Minibinder edits against ribosomal protein uS17

The target was the bacterial small ribosomal subunit protein uS17.

Target sequence: MEEQAVQKKKSKRSFVGIVTSDKMDKTIVVSVSTKKLHRLYKKYVTRVKKCKAHDETNSAHIGDRVRIVECRPLSREKCWRLAEIIEQAK

Starting binder sequence: GLSLADRMTRRLELIMQNVMNGRYQAAYDAGMALYPEFRRNGISDATSRRIIMMQIRWAMEEKAAAHQ

Modelled complex:
């Protein structure tokens, strides 16, 4: 994972998740879940990660399916930004 | 205390887990538990239904992709 110079800060991950909070100005909370097949138990284990993401225009609302991308930390807790609203809940 | 975001996250996790393991009624029941919380936060029942059904559909898509 790395940091390219100014011309390329592209060592970034993206996730798709569901907006679970839109109460904060220009900030959404997105819940990203992953599933893994546990080889020993032969069943899926779901893991959930909450990410705060920057939403400059307050475009995403609770329930929307969105893509977020990793970015430089905008605050102590915010190192993601809204990249795309994939599907709106309303 | 648990916020709407925390409760919603927990329920979305349960929905995904149950769908991935073929427990579709349990997934639906997990989503239905969000209605009172959505109402307390000013979210209409119509919007709440769409959120729950979108999550179930997404989980079913993920399950189908995992079997491809």
């Amino acid at each position: 994972m790395e940091e390219q110079a100014v011309q390329k800060k592209k060592s970034k991950r993206s996730f798709v998740g569901i907006v679970t909070s839109d109460k904060m100005d220009k900030t959404i909370v997105v819940s990203v879940s992953t599933k893994k097949l546990h080889r020993l138990y032969k069943k899926y284990v779901t893991r959930v990660k909450k990410c705060k993401a920057h939403d400059e225009t307050n475009s995403a609302h609770i329930g929307d399916r969105v893509r977020i991308v990793e970015c430089r930390p905008l605050s102590r807790e915010k190192c993601w930004r809204l990249a795309e609203i994939i599907e709106q809940a309303k | 205390g648990l916020s709407l975001a925390d409760r919603m996250t927990r329920r979305l996790e349960l929905i995904m887990q149950n769908v991935m393991n073929g427990r579709y009624q349990a997934a639906y029941d997990a989503g239905m538990a969000l209605y009172p919380e959505f109402r307390r936060n000013g979210i209409s029942d119509a919007t709440s239904r769409r959120i729950i059904m979108m999550q179930i559909r997404w989980a079913m898509e993920e399950k189908a992709a995992a079997h491809q």

All structures, and all verdicts on whether an edit strengthened, weakened or maintained binding, were computed rather than measured.

Trial 1, M54V/E62W, was predicted to destabilize the complex relative to the parent, meaning the best design so far. In binder helix 3, Met54 had rested against target Glu87, Gln88 and Ala89, whereas the shorter valine made a backbone hydrogen bond to target Arg65. Trp62 lay along target Ser33, Thr34 and Lys35 but gave up the glutamate's salt bridge to that lysine. The new contacts apparently did not repay the losses.

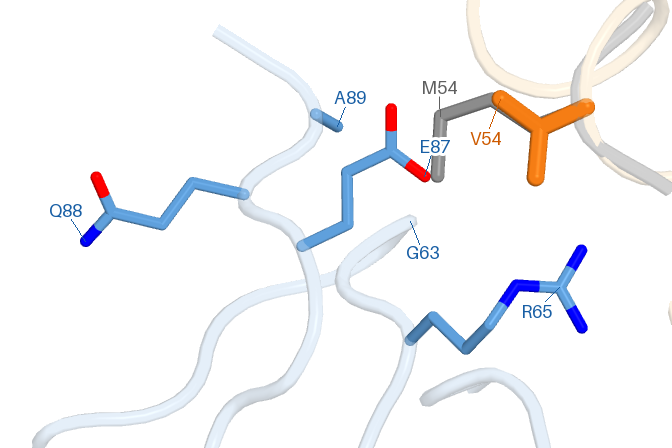
M54V near target Arg65, Glu87, Gln88 and Ala89, with the old side chain gray, the new one orange and target residues blue. The close-ups each come from a single predicted structure, whose polar contacts are dashed; the text goes by what most predictions agree on, which may be fewer bonds.

In trial 2, T9Q/W58E was predicted to destabilize the complex severely. Thr9, in binder helix 1, had hydrogen-bonded to target Ser31, while Trp58 in helix 3 had covered target Val16, Gly17, Ile18 and Arg65. The variant could not be placed reliably. A carboxylate would probably suit that largely nonpolar patch poorly, though neither edit was tested alone.

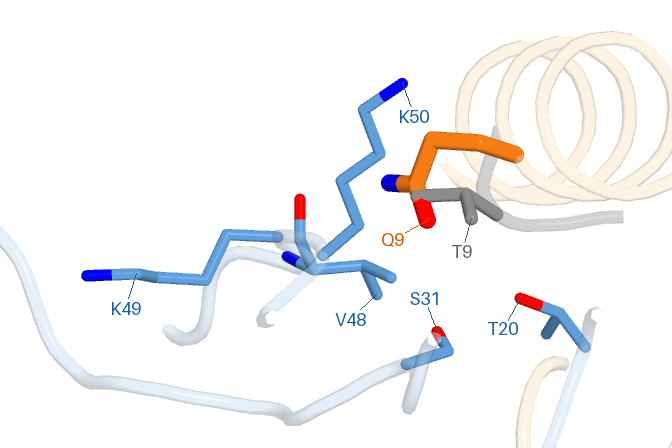
T9Q beside target Ser31, Val48 and Lys50.

Trial 3, L4Y/M16F/R57K, also brought a large predicted destabilization. Binder Leu4 and Met16, both in helix 1, had touched target Ile62 and Thr46 respectively, and Arg57 in helix 3 had paired with target Glu87. The rigid aromatic rings may have fitted badly, but there was no dependable model in which to check.

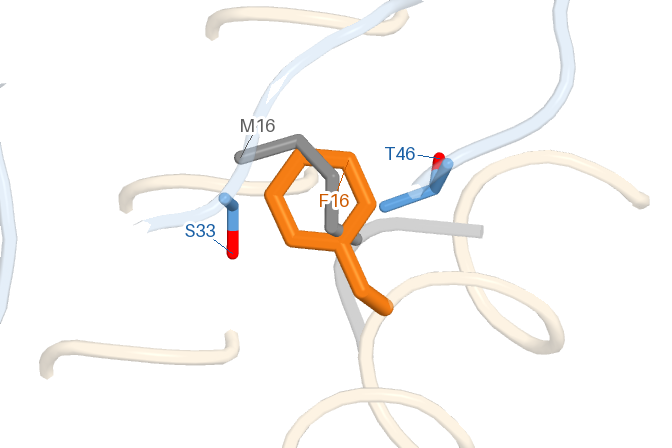
M16F beside target Ser33 and Thr46.

R50L/M54Q, in trial 4, was predicted to destabilize the complex greatly. Both helix 3 residues had held the target's C-terminal end, with binder Arg50 hydrogen-bonding to the backbone of target Ala89. A leucine side chain cannot make that bond, and glutamine offers a more polar surface than methionine. Either could have mattered, as the new contacts were uncertain.

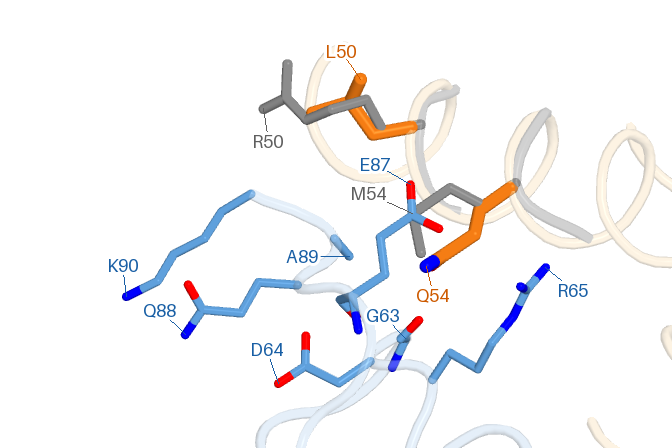
R50L and M54Q, overlaid on the parent's pose, near target Glu87, Gln88, Ala89 and Lys90.

For trial 5, A5R/T9S, the prediction was strong destabilization. In helix 1, binder Ala5 had sat against target Thr20, and binder Thr9 against target Ser31 and Val48. No clear binding arrangement emerged. Serine keeps a hydroxyl but lacks threonine's methyl group for packing, and arginine may have been repelled by the nearby target Lys50.

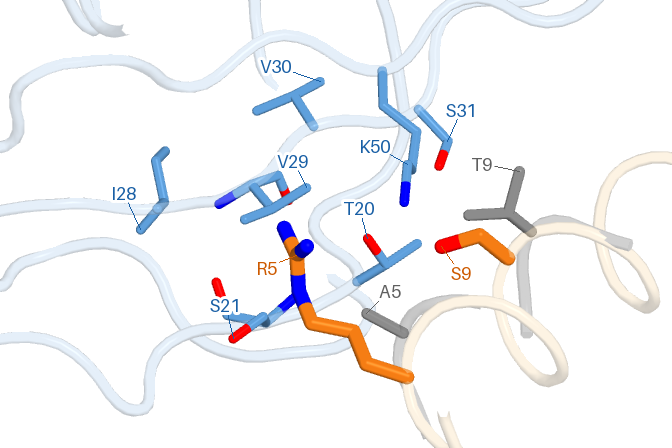
A5R and T9S, overlaid on the parent's pose, near target Thr20, Ser31 and Lys50.

Trial 6, D6H/Q17M/I51Q, was predicted to leave the complex far less stable. Binder Asp6 had formed a salt bridge with target Lys50, while Gln17, further along helix 1, had only grazed the target. Ile51 in helix 3 had nestled against target Gly63 and Ala89. The variant's position was unresolved, but losing a charge pair and making a nonpolar contact polar were both plausible costs.

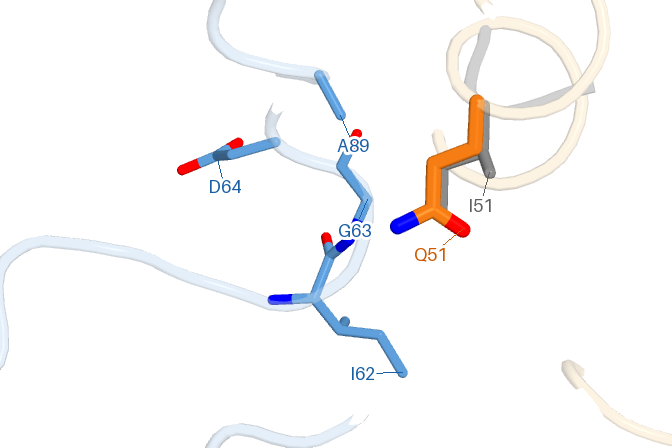
I51Q, overlaid on the parent's pose, near target Ile62, Gly63 and Ala89.

In trial 7, R50D/R57H was predicted to destabilize the complex sharply. It removed the helix 3 arginines that had bonded to target Ala89 and Glu87. With no trustworthy structure, the likely explanation was that aspartate could not donate the hydrogen bond and that the shorter, mostly neutral histidine could not maintain the salt bridge.

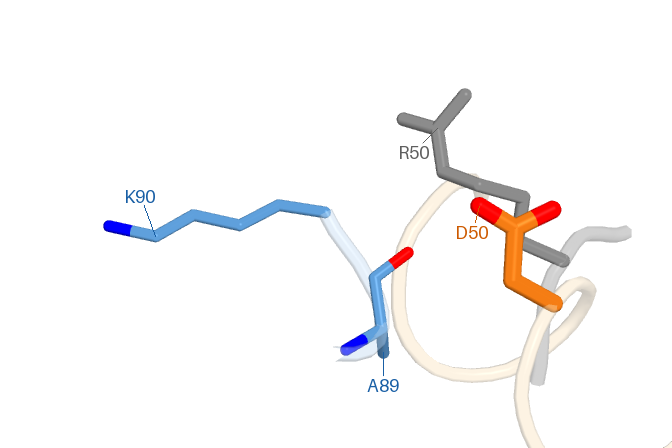
R50D, overlaid on the parent's pose, beside target Ala89 and Lys90.

Trial 8, R50M/Q55W, was predicted to destabilize the complex. In helix 3, Met50 kept none of the arginine's hold on target Ala89 and Lys90, while Trp55 settled against target Ile18, which the glutamine had only brushed. Elsewhere, binder Glu13 gained a salt bridge to target Arg47, but binder Ala5 and Met20 lost packing. The result again suggested a role for binder Arg50, without isolating it.

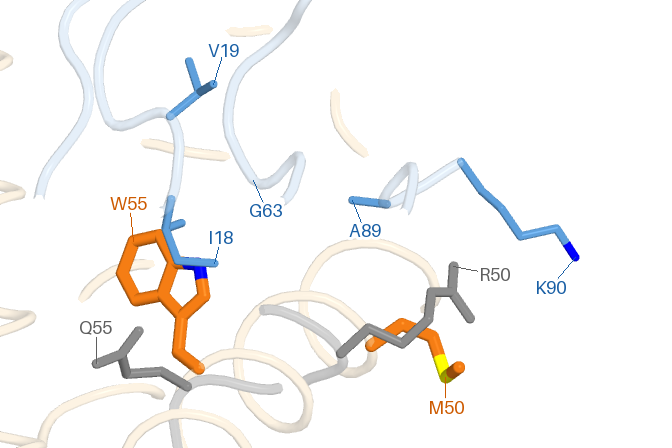
R50M and Q55W with target Ile18, Ala89 and Lys90.

M20Y/M54E/R57V lowered the predicted stability of the complex in trial 9. Met20 in helix 1 had leaned on target Lys35 and Tyr44. The new contacts could not be assigned, but the helix 3 edits removed a salt bridge to target Glu87 and introduced a potentially repulsive negative charge next to it.

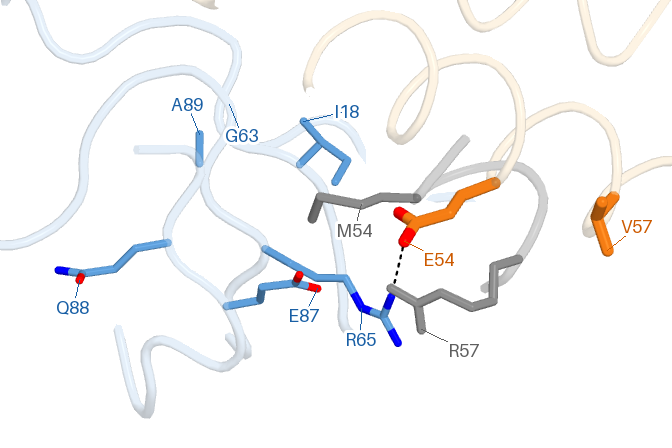
M54E and R57V near target Arg65, Glu87 and Ala89.

Trial 10, A5N/W58M, was predicted to leave stability about unchanged, and the parent was retained. Binder Asn5 replaced the alanine's packing on target Thr20 with hydrogen bonds, although binder Thr9 lost its bond to target Ser31. Binder Met58 covered the same target residues as the tryptophan, suggesting that this patch could accept a nonpolar side chain without a ring.

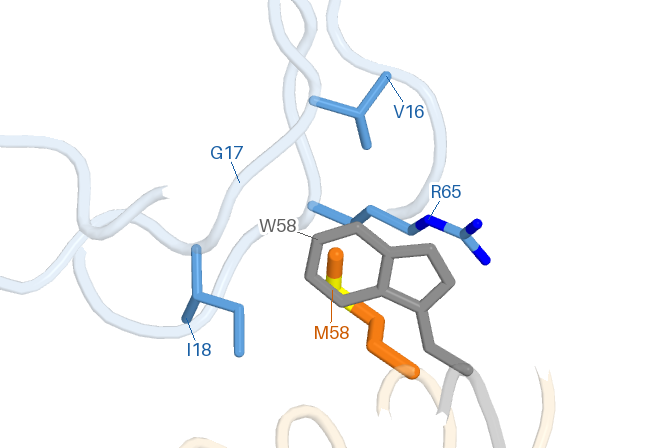
W58M with target Val16, Gly17, Ile18 and Arg65.

In trial 11, L12K/N41Y/A66K was predicted to destabilize the complex heavily. Leu12 in helix 1 had made a hydrophobic contact with target Ile18, whereas Asn41 in helix 2 and Ala66 in helix 3 had scarcely reached the target. Burying a charge at position 12 was a plausible cause, though the modelled placement was too uncertain to show it.

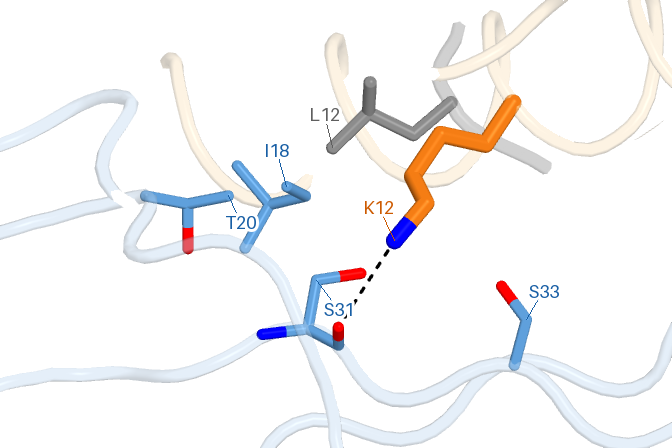
L12K near target Ile18, Thr20, Ser31 and Ser33.

Trial 12, A5E/W58E, gave a large predicted destabilization. The replaced binder residues had contacted target Thr20 and the patch around target Ile18, and no convincing arrangement was found for the glutamates. Sharing W58E with trial 2, this variant strengthened the suspicion that the patch disfavored a negative charge.

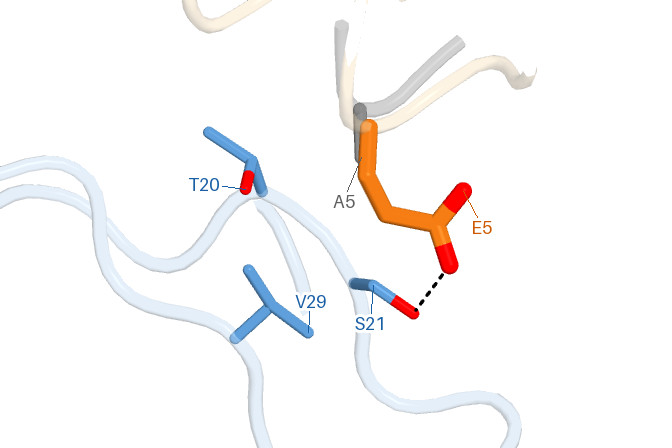
A5E beside target Thr20, Ser21 and Val29.

Trial 13, M8I/N21I, was predicted to destabilize the complex substantially. In helix 1, Met8 had spanned target Thr20 and Ile62, and Asn21 had hydrogen-bonded to the backbone of target Tyr44. Isoleucine has neither methionine's reach nor asparagine's amide, which may explain the result, although the variant's contacts remained unknown.

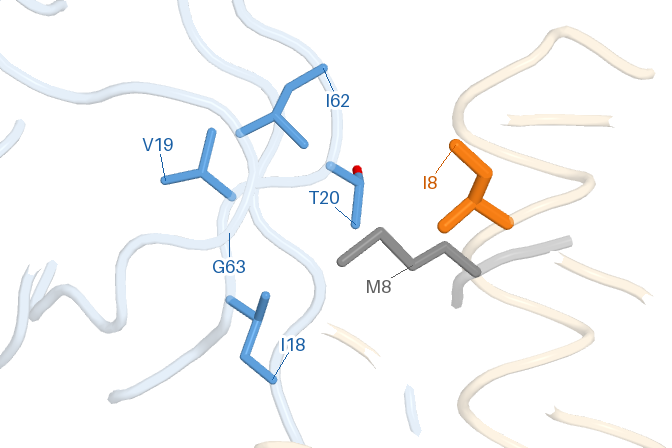
M8I near target Ile18, Thr20 and Ile62.

In trial 14, A5E/M20E was predicted to stabilize the complex, and the variant became the parent. Where alanine had touched target Thr20, binder Glu5 reached target Ser21 and Val29 and formed a salt bridge with target Lys50. Binder Glu20 exchanged the methionine's packing for a salt bridge to target Lys35 and a hydrogen bond to target Thr46. Either charge pair could have helped. The presence of A5E here also pointed to W58E as the main liability in trial 12.

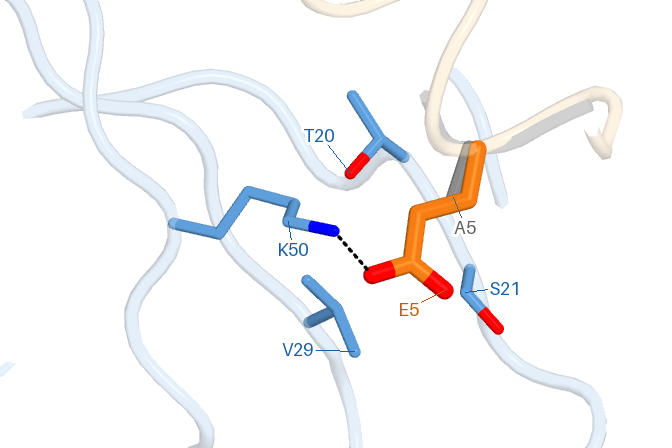
A5E with target Thr20, Ser21, Val29 and Lys50.

Trial 15, D45E/Q55M/A66E, was predicted to stabilize the complex further, and all three helix 3 edits were carried forward. Binder Met55 traded the glutamine's hydrogen bond to target Arg65, present in this parent, for nonpolar contact with target Ile18. Binder Glu66 formed a salt bridge to target Lys35 where alanine had made no lasting contact. Position 45 had no consistent partner before or after, so the other two edits were the likelier contributors.

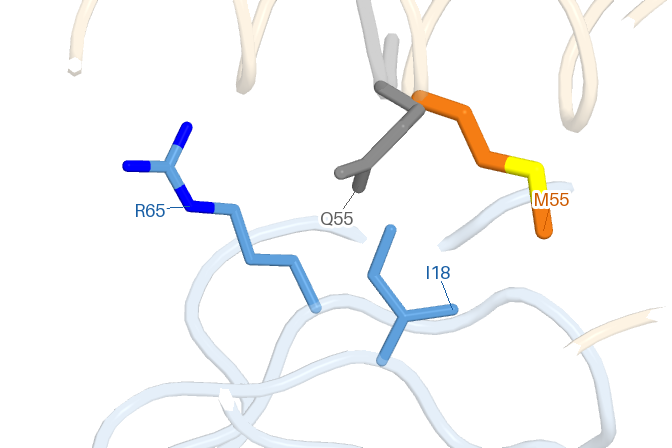
Q55M beside target Ile18 and Arg65.

E20M/W58Y, in trial 16, was predicted to stabilize the complex and was kept. Restoring binder Met20 gave up the bonds to target Lys35 and Thr46, though binder Glu66 still paired with that lysine. Binder Tyr58 lost the tryptophan's contact with target Arg65, but still covered target Val16, Gly17, Ile18 and Ser33, and added hydrogen bonds to the backbone of Val16 and Ser33. Combining a ring with a hydroxyl probably suited these strands, although the two edits were not separated.

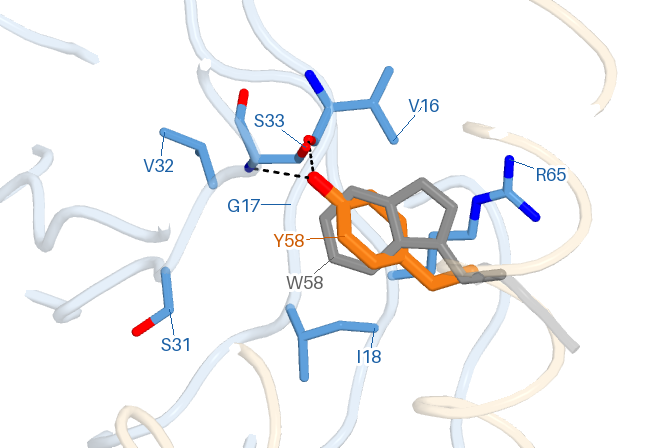
W58Y with target Val16, Gly17, Ile18, Ser33 and Arg65.

The trial 16 design was the best overall, with a complex predicted to be far more stable than the starting one. Its net edits were A5E/D45E/Q55M/W58Y/A66E.

Final binder sequence: GLSLEDRMTRRLELIMQNVMNGRYQAAYDAGMALYPEFRRNGISEATSRRIIMMMIRYAMEEKAAEHQ

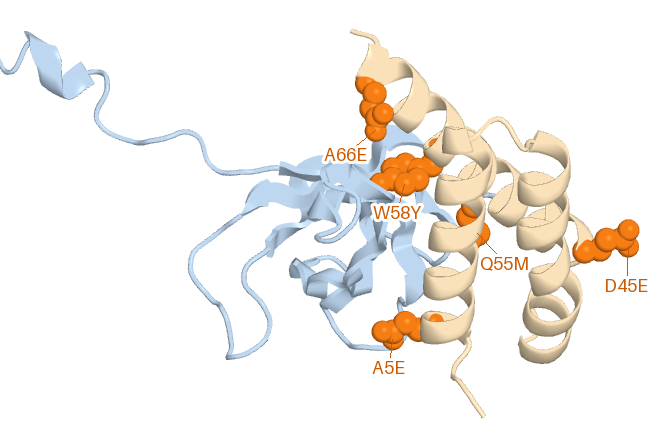
The final complex, with the target pale blue, the binder pale orange and side chains that differ from the start shown as orange spheres.

Overall, the predictions favored a binder with a nonpolar center: Leu12 and Met55 near target Ile18, and Leu4, Met8, Ile43 and Ile51 around target Ile62. Binder position 58 suited a large uncharged side chain, with tyrosine adding bonds to the target backbone. Around this center, they favored acidic binder residues at 5 and 6 for target Lys50 and at 66 for target Lys35. They also favored keeping binder Thr9 against target Ser31, and binder Arg50, Met54 and Arg57 along the target's C-terminal end. They disfavored variants with glutamate at binder position 58, lysine at 12, or replacements at 9, 50, 54 or 57, though every edit came with others and these individual preferences remained inferences.